A minibinder against a DUF5648 domain-containing protein

The starting design is a 64-residue minibinder that lays two helices and an N-terminal loop against its target, a DUF5648 domain-containing protein from Erysipelotrichaceae. All structures and changes in binding described here come from computation, and none has been checked by experiment.

Target sequence: MYRVYNPNSGEHFYTANEKEKDALVELGWQYEGVGWKAPGEGTPVYRLYNKYGGEHHYTMNEKEKDALVKLGWTDEGIGWNSADENGRPVYRDYNPNAHANNHNYTANKKEHTALIGFGWNDESIGWYAAY

Starting binder sequence: QPKRPPELSVEEAKDAFREIRREFKRENPAIFRWLYDEGTRLVRGMDYSPEEMAEIDAVIEEVR

Modelled complex:
């Protein structure tokens, strides 16, 4: 899993696709390294796209995906698979004070704890990484 | 930011908020808060008439 950052929009983008990562880096996104490893099979993590803000969202929750699609987000299919509950948790945090780019996904528990301290809402585990 | 033409009818917007409450408010309040906030931002960014927005706002308050 690759993580890239757009300093102009504030978006952290996640992909398992090296060519997609390389293309974004060529366009000026900052490569932030391998965030975690995704297994070859497991519960799907869906990727959604908001065409109005140009940003992505990621969830294993099919009902959440369906609700976002009903609100006008685009279903971009399965981005990767989650490991099982013995895997490394990837924490999901929501900033209710931002109108866009308001989610963070991290396997780093210190980062997760710091965001909660800054007033982000804890949305628990988004998915599990293999390692 | 200029508002954009509505992609959702008034009835579609109202149904979306009611679905969000039905699926999430009891069982996952954190995801409810996120979807409620996102839905609210999206509809308020659309160029609804004042009468249309009042109908949508009534449902936004109903599901809160």
């Amino acid at each position: 899993m690759y993580r890239v950052y757009n300093p102009n929009s504030g978006e952290h983008f996640y992909t398992a696709n090296e060519k997609e990562k390389d293309a974004l880096v060529e366009l000026g996104w900052q490569y932030e390294g391998v965030g975690w490893k995704a297994p070859g099979e497991g519960t799907p993590v869906y990727r959604l796209y908001n065409k109005y803000g140009g940003e992505h969202h990621y969830t294993m929750n099919e009902k959440e995906k369906d609700a976002l699609v009903k609100l006008g987000w685009t279903d971009e299919g399965i981005g990767w698979n989650s490991a099982d509950e013995n895997g490394r948790p990837v924490y999901r945090d929501y900033n209710p004070n931002a109108h866009a780019n308001n989610h963070n996904y991290t396997a780093n528990k210190k980062e997760h704890t710091a965001l909660i301290g800054f007033g982000w809402n804890d949305e628990s585990i988004g998915w599990y990484a293999a390692y | 930011q200029p508002k954009r033409p509505p992609e959702l009818s008034v009835e579609e917007a109202k149904d979306a908020f009611r679905e969000i409450r039905r699926e999430f408010k009891r069982e996952n309040p954190a995801i409810f808060r996120w979807l409620y906030d996102e839905g609210t931002r999206l509809v308020r960014g659309m160029d609804y008439s004042p009468e249309e927005m009042a109908e949508i706002d009534a449902v936004i308050e109903e599901v809160r």

The binder's first helix lies along the target helix bearing Lys63, Glu64, Lys70 and Leu71. Its second helix sets Trp34 among the target's His57, Trp73, Tyr94 and His103, while its loop reaches the target's Lys51 and Tyr52. Each variant makes one or more substitutions in the template, the best binder so far, and is compared with it.

With E7D, predicted binding is essentially unchanged. In the binder's loop, Glu7 forms a salt bridge with the target's Lys51 and both touches and hydrogen-bonds to Tyr52. Aspartate, one methylene shorter, keeps all of these interactions. The starting design remains the template.

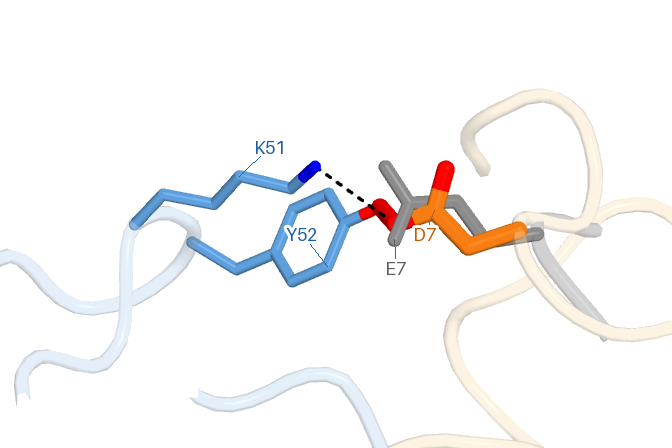
E7D beside the target's Lys51 and Tyr52, with the old side chain in gray, the new one in orange and target residues in blue. In every panel, a dashed line is a polar contact in that particular model; a bond that most other predictions lack is treated as absent in the text.

The variant combining L35D and R41L is expected to be a weaker binder. Both positions lie in the second helix, where Leu35 rests against the target's Glu64 and Leu68, and Arg41 hydrogen-bonds to the backbone of the target's His99. The variant cannot be placed reliably, but an aspartate near Glu64 could be repelled, and a leucine side chain cannot donate a hydrogen bond. Either might be responsible.

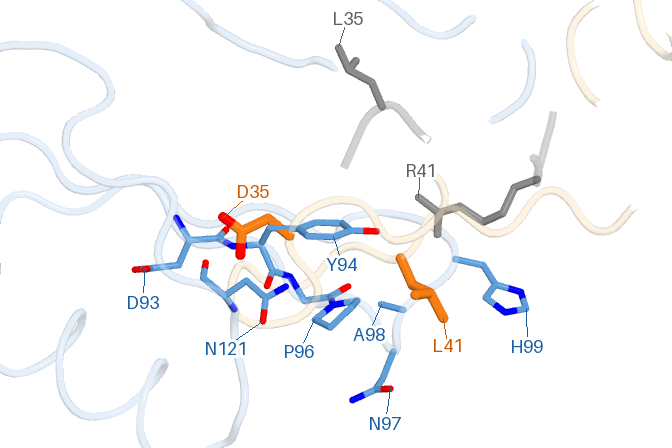
L35D and R41L laid onto the template's pose, with target residues including Tyr94, Pro96 and His99.

E38Q together with R41N reduces predicted binding. In the template's second helix, Glu38 hydrogen-bonds to the target's Trp73 and Arg41 extends to His99. Glutamine is a weaker acceptor than glutamate, and asparagine has much less reach than arginine, though without a dependable pose these are only possible causes.

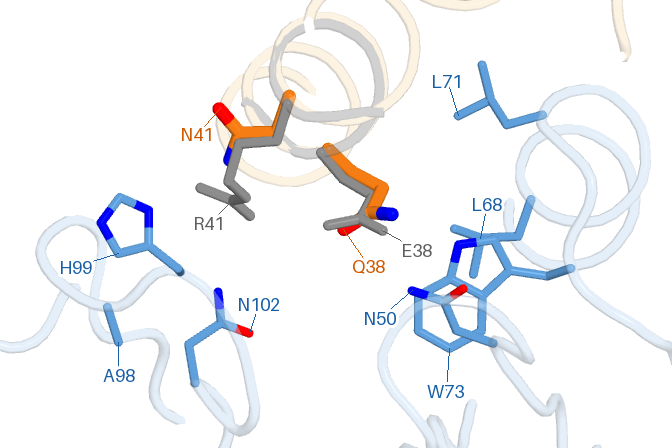
E38Q and R41N, with target residues including Trp73 and His99.

Pairing L8I with L35I is also expected to give a weaker binder. The binder's Leu8 meets the target's Leu71 from the loop, and Leu35 meets Glu64 and Leu68. Isoleucine is similarly hydrophobic but branches nearer the backbone, so shape may matter at one or both sites. The variant's placement is uncertain.

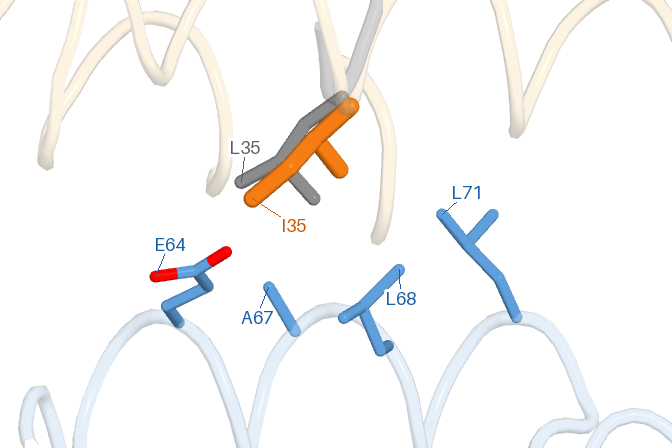
L35I with the target's Glu64, Ala67, Leu68 and Leu71.

Predicted binding is greatly reduced by L42E. Leu42, in the binder's second helix, makes a nonpolar contact with the target's Leu71. Glutamate puts a charge there, which can be costly unless it finds polar partners. No credible pose emerges to show whether that is the cause in this template.

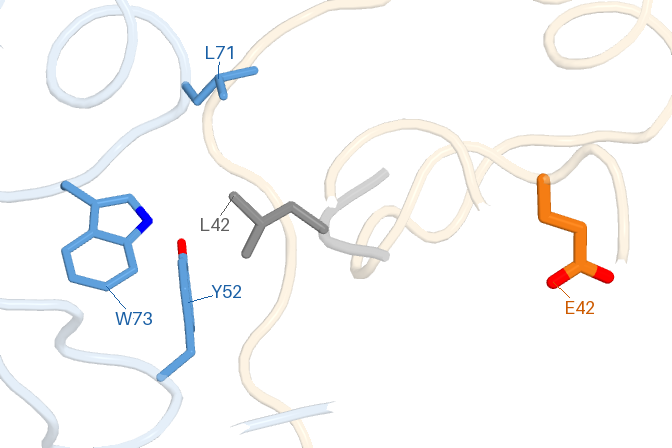
L42E laid onto the template's pose, near the target's Tyr52, Leu71 and Trp73.

A variant carrying E7A and W34F is expected to be a much weaker binder. Alanine cannot make the polar contacts of the binder's Glu7 with the target's Lys51 and Tyr52. Phenylalanine is smaller than Trp34 and lacks the indole NH that bonds to the target's Glu64. The pose is unresolved, and the two effects cannot be separated here.

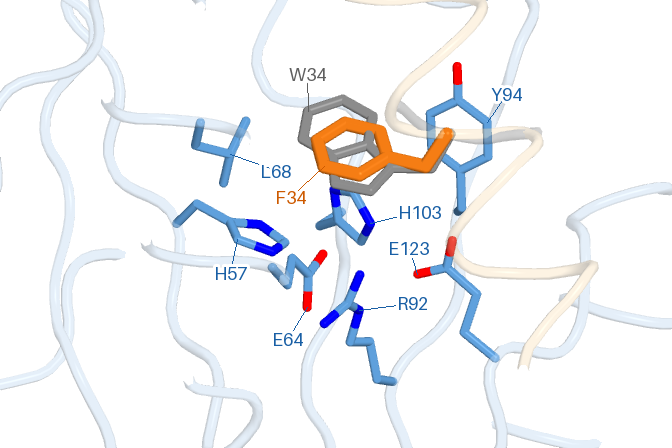
W34F among target residues including His57, Glu64, Tyr94 and His103.

For L42R, predicted binding is sharply reduced. A long, positive side chain replaces the leucine that touches the target's Leu71. As with glutamate, the new charge may go unsatisfied in this template, but the model offers no trustworthy contacts to test the idea.

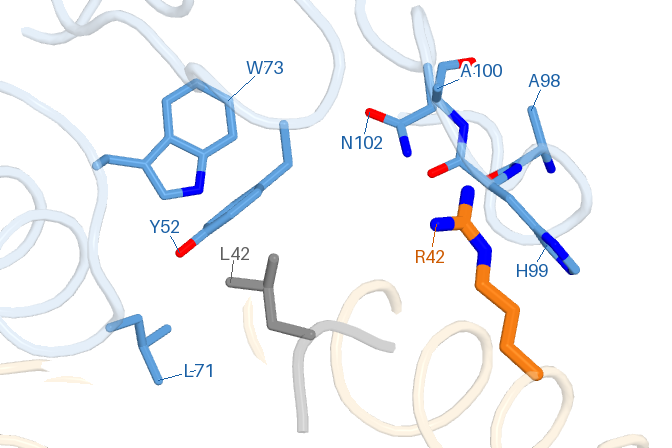
L42R laid onto the template's pose, with target residues including Tyr52, Leu71 and Trp73.

E19I leaves predicted binding about the same. In the binder's first helix, Glu19 forms a salt bridge with the target's Lys70, whereas isoleucine simply lies against that lysine. Lysine has a hydrocarbon stem as well as a charged tip, and nonpolar contact apparently makes up for the lost ion pair. The template is unchanged.

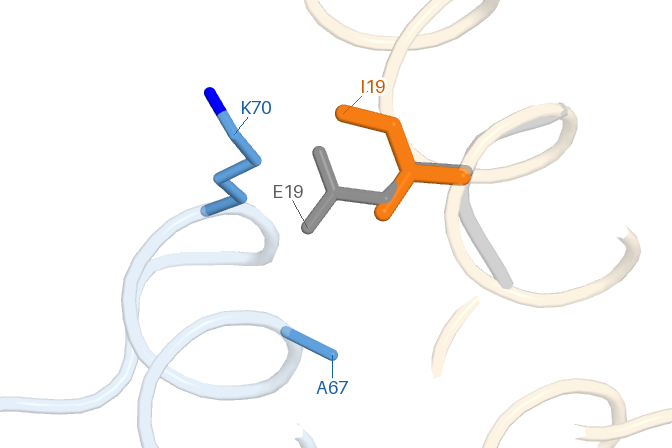
E19I next to the target's Ala67 and Lys70.

The I31T variant is expected to be a weaker binder. Ile31, early in the binder's second helix, leans on the target's Glu64. Threonine keeps the branched shape but is smaller and more polar, so it may cover that surface less well. Its own contacts cannot be established.

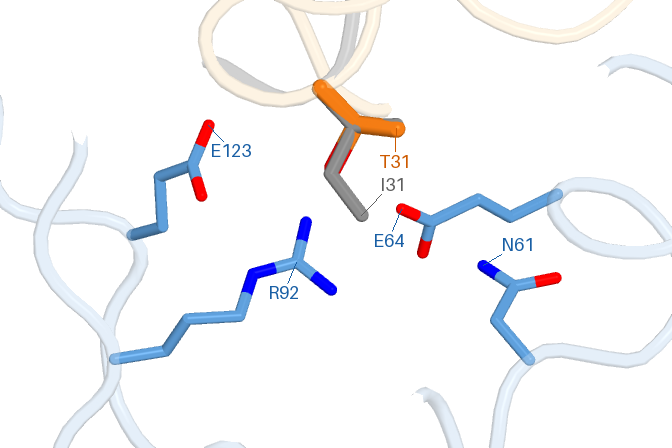
I31T with the target's Asn61, Glu64, Arg92 and Glu123.

When E7N is combined with I31K, predicted binding is reduced. Asparagine lacks the charge that pairs with the target's Lys51. Lysine might seem a good partner for the target's Glu64, but like threonine it replaces a compact hydrophobic side chain. With no reliable pose, neither substitution can be singled out.

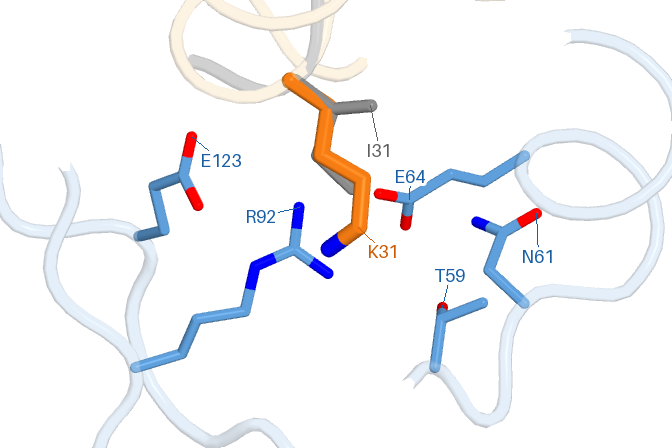
I31K with target residues including Asn61, Glu64 and Arg92.

A16P with A30M is expected to make a far weaker binder. The binder's Ala16 sits against the target's Lys70, and Ala30 against Glu123. Proline lacks the backbone NH needed within a helix and may distort the first one, while methionine may crowd the start of the second. Both are inferences, since the variant finds no convincing placement.

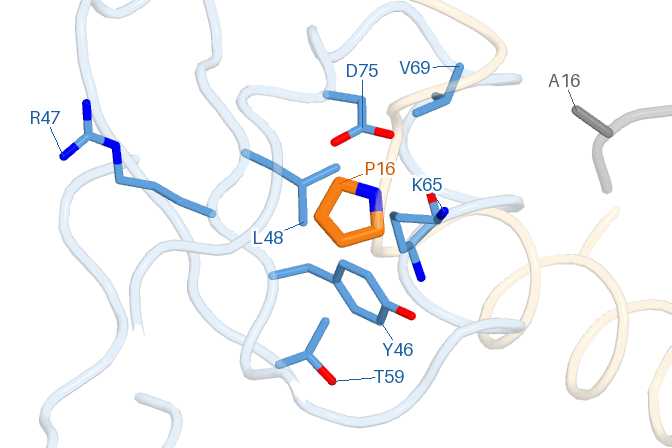
A16P laid onto the template's pose, with target residues including Thr59, Lys65 and Val69.

Predicted binding is reduced with A16S and F24Y. Each adds a hydroxyl to the binder's first helix, one facing the target's Lys70 and the other where Phe24 meets Lys63 and Glu64. Burying a hydroxyl without a partner is unfavorable, although the pose is too uncertain to tell whether either is buried.

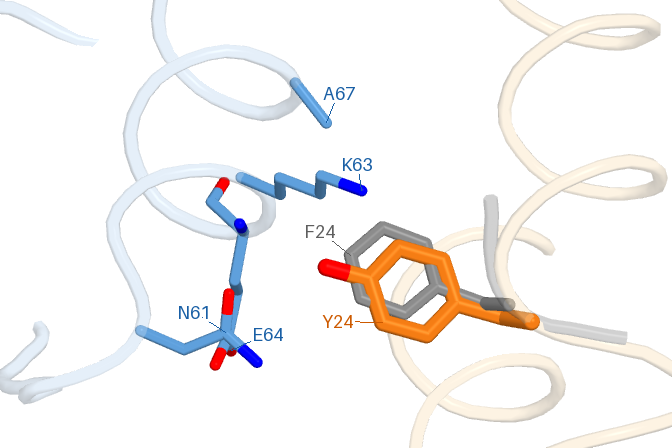
F24Y with the target's Asn61, Lys63, Glu64 and Ala67.

The combination of E7D and E19Y is expected to be a much stronger binder. Asp7 again preserves the loop contacts. Tyr19 gives up the salt bridge to the target's Lys70 but spreads across Asp66, Ala67 and Lys70 and hydrogen-bonds to the backbone of Lys63. The binder's Phe24 also gains contact with the target's Asn61, and Leu35 with Ala67. Because E7D alone was neutral, the gain probably comes from tyrosine, which covers more of the target helix than isoleucine did. This variant becomes the template.

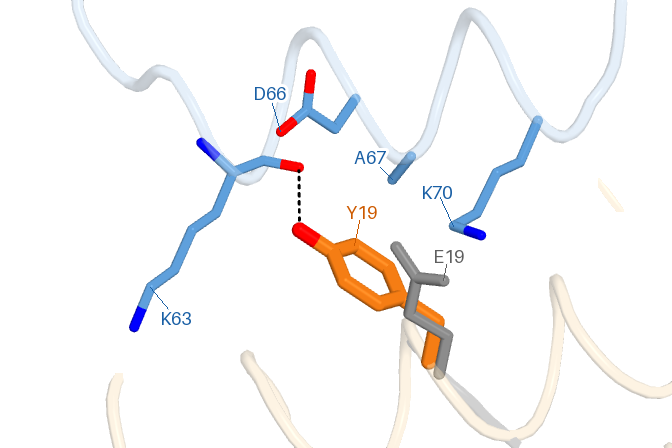
E19Y with the target's Lys63, Asp66, Ala67 and Lys70.

On this template, E23R with E38Q greatly reduces predicted binding. In the binder's first helix, Glu23's salt bridge with the target's Lys63 gives way to two positive charges close together. Gln38 still touches the target's Trp73 but loses the hydrogen bond. The binder's Arg41 trades its bond to the target's His99 for bonds to Tyr94 and the Pro96 backbone. Repulsion is a plausible cause, but both substitutions may contribute.

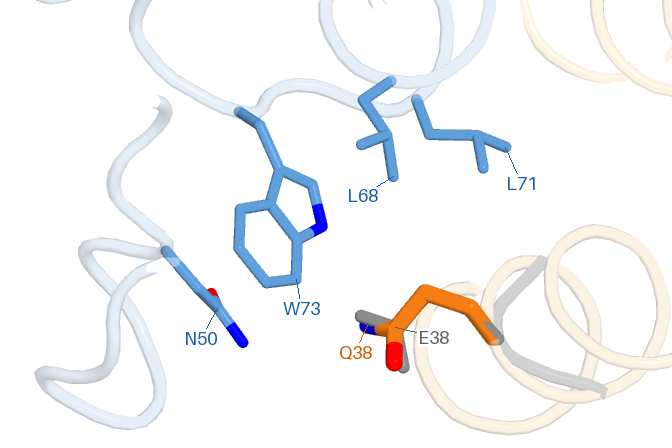
E38Q with the target's Asn50, Leu68, Leu71 and Trp73.

W34F on its own is expected to give a weaker binder. Phenylalanine retains contact with the target's His57, Tyr94 and His103 and touches Leu68, but loses both the contact with Trp73 and the hydrogen bond to Glu64. The site appears to suit tryptophan's larger ring and its donor group, consistent with the earlier variant that included W34F.

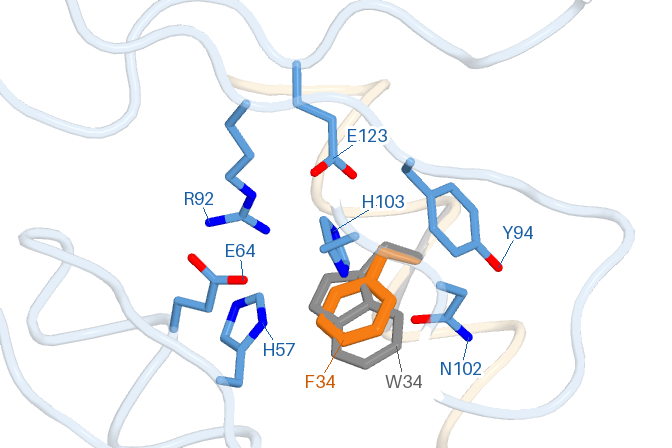
W34F with target residues including His57, Glu64, Tyr94 and His103.

With A30S and R33M, both in the second helix, predicted binding is reduced. Ser30 only grazes the target's Asp122 and Glu123, where alanine rested against Glu123. Position 33 is peripheral before and after, brushing the target's Pro96 and Asn121. The binder's Phe24 loses contact with the target's Asn61, and Asp37 no longer rests against Tyr94, suggesting a looser fit that cannot be assigned to either substitution.

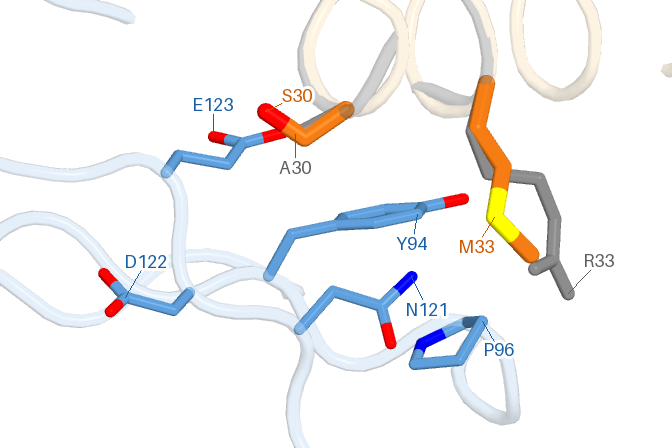
A30S and R33M with the target's Tyr94, Pro96, Asn121, Asp122 and Glu123.

L42E, made now in the template containing Asp7 and Tyr19, improves predicted binding. Glutamate exchanges leucine's contact with the target's Leu71 for hydrogen bonds to Asn50 and Trp73, although the binder's Asp7 loses its salt bridge to Lys51. The same substitution was strongly unfavorable in the starting design. Perhaps Tyr19 steadies the binder enough for the carboxylate to find its partners, but the contacts do not settle this. L42E is carried forward.

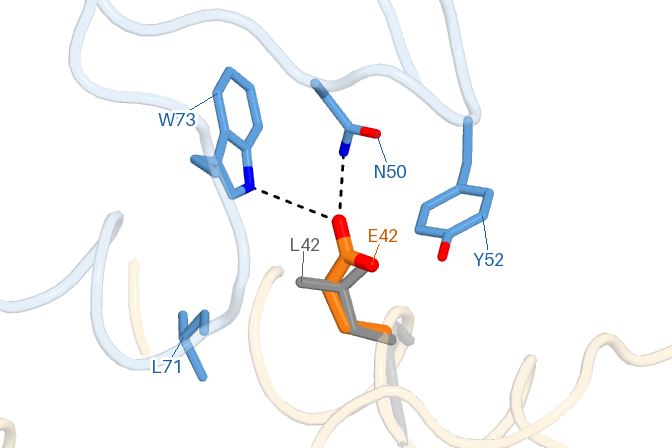
L42E with the target's Asn50, Tyr52, Leu71 and Trp73.

The F24L variant is expected to be a stronger binder. Of the target's Asn61, Lys63 and Glu64, all touched by phenylalanine, leucine keeps only Lys63. Elsewhere, the binder's Ile20 reaches the target's Ala67, Ile31 reaches Asn61, and Glu27 forms a salt bridge with Lys63. Against this, the binder's Tyr19 and Glu38 lose their hydrogen bonds, and Leu35 leaves Ala67. A smaller side chain may let its neighbors settle closer, which would fit the poor showing of the variant with Tyr24. F24L joins the template.

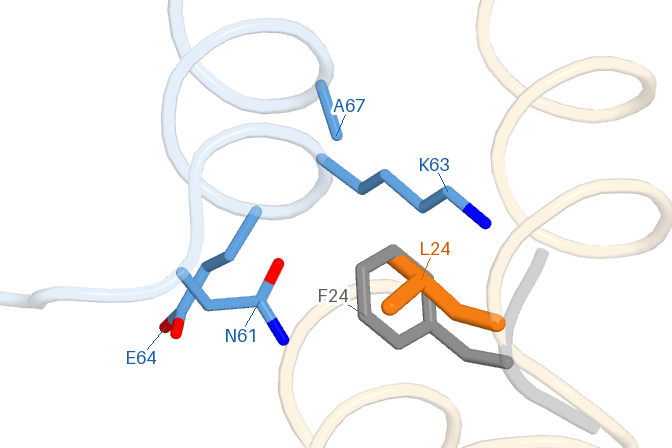
F24L with the target's Asn61, Lys63, Glu64 and Ala67.

For A16G with E27R, predicted binding is greatly reduced. Glycine removes the methyl group resting against the target's Lys70 and Leu71 and tends to destabilize helices. Arg27, in the loop between the binder's helices, replaces the salt bridge to the target's Lys63 with a like charge. The binder's Glu38 also comes near the target's similarly charged Glu55. The share due to each substitution is unknown, and neither is kept.

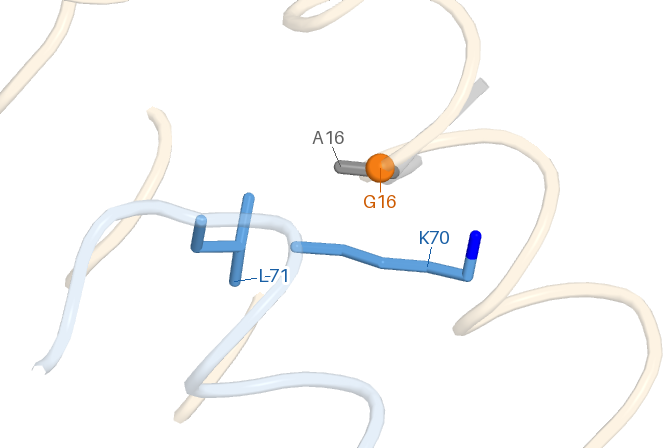
A16G beside the target's Lys70 and Leu71.

The best design overall carries E7D, E19Y, F24L and L42E. Its interface is modelled with confidence, and it is expected to be a much stronger binder than the starting design.

Final binder sequence: QPKRPPDLSVEEAKDAFRYIRRELKRENPAIFRWLYDEGTREVRGMDYSPEEMAEIDAVIEEVR

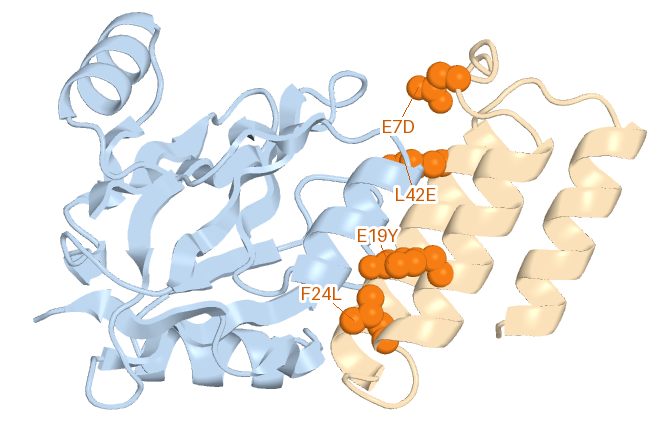
The final complex, with the target in pale blue, the binder in pale orange and side chains that differ from the start as orange spheres.

The predictions favor a binder centered on Trp34, which fits among the target's His57, Leu68, Trp73, Tyr94 and His103 and bonds to Glu64. Hydrophobic Ile31 and Leu35 flank it. Along the target helix, they favor tyrosine at binder position 19, lying over Asp66, Ala67 and Lys70, and leucine rather than phenylalanine at 24. Acidic binder residues complement the target's lysines, with Glu23 and Glu27 at Lys63 and Asp15 at Lys70. The binder's Asp7, Asp37 and Arg41 hydrogen-bond to the target's Tyr52, Tyr94 and His99, respectively. Glutamate at 42, bonded to the target's Trp73, is favored only in the setting that includes Asp7 and Tyr19.

The clearest things to avoid are phenylalanine at 34, threonine at 31 and, in the starting design at least, a charge at 42. Evidence from paired substitutions also argues, less directly, against arginine facing the target's Lys63 and against replacing the binder's Ala16, Ala30, Leu35, Glu38 or Arg41.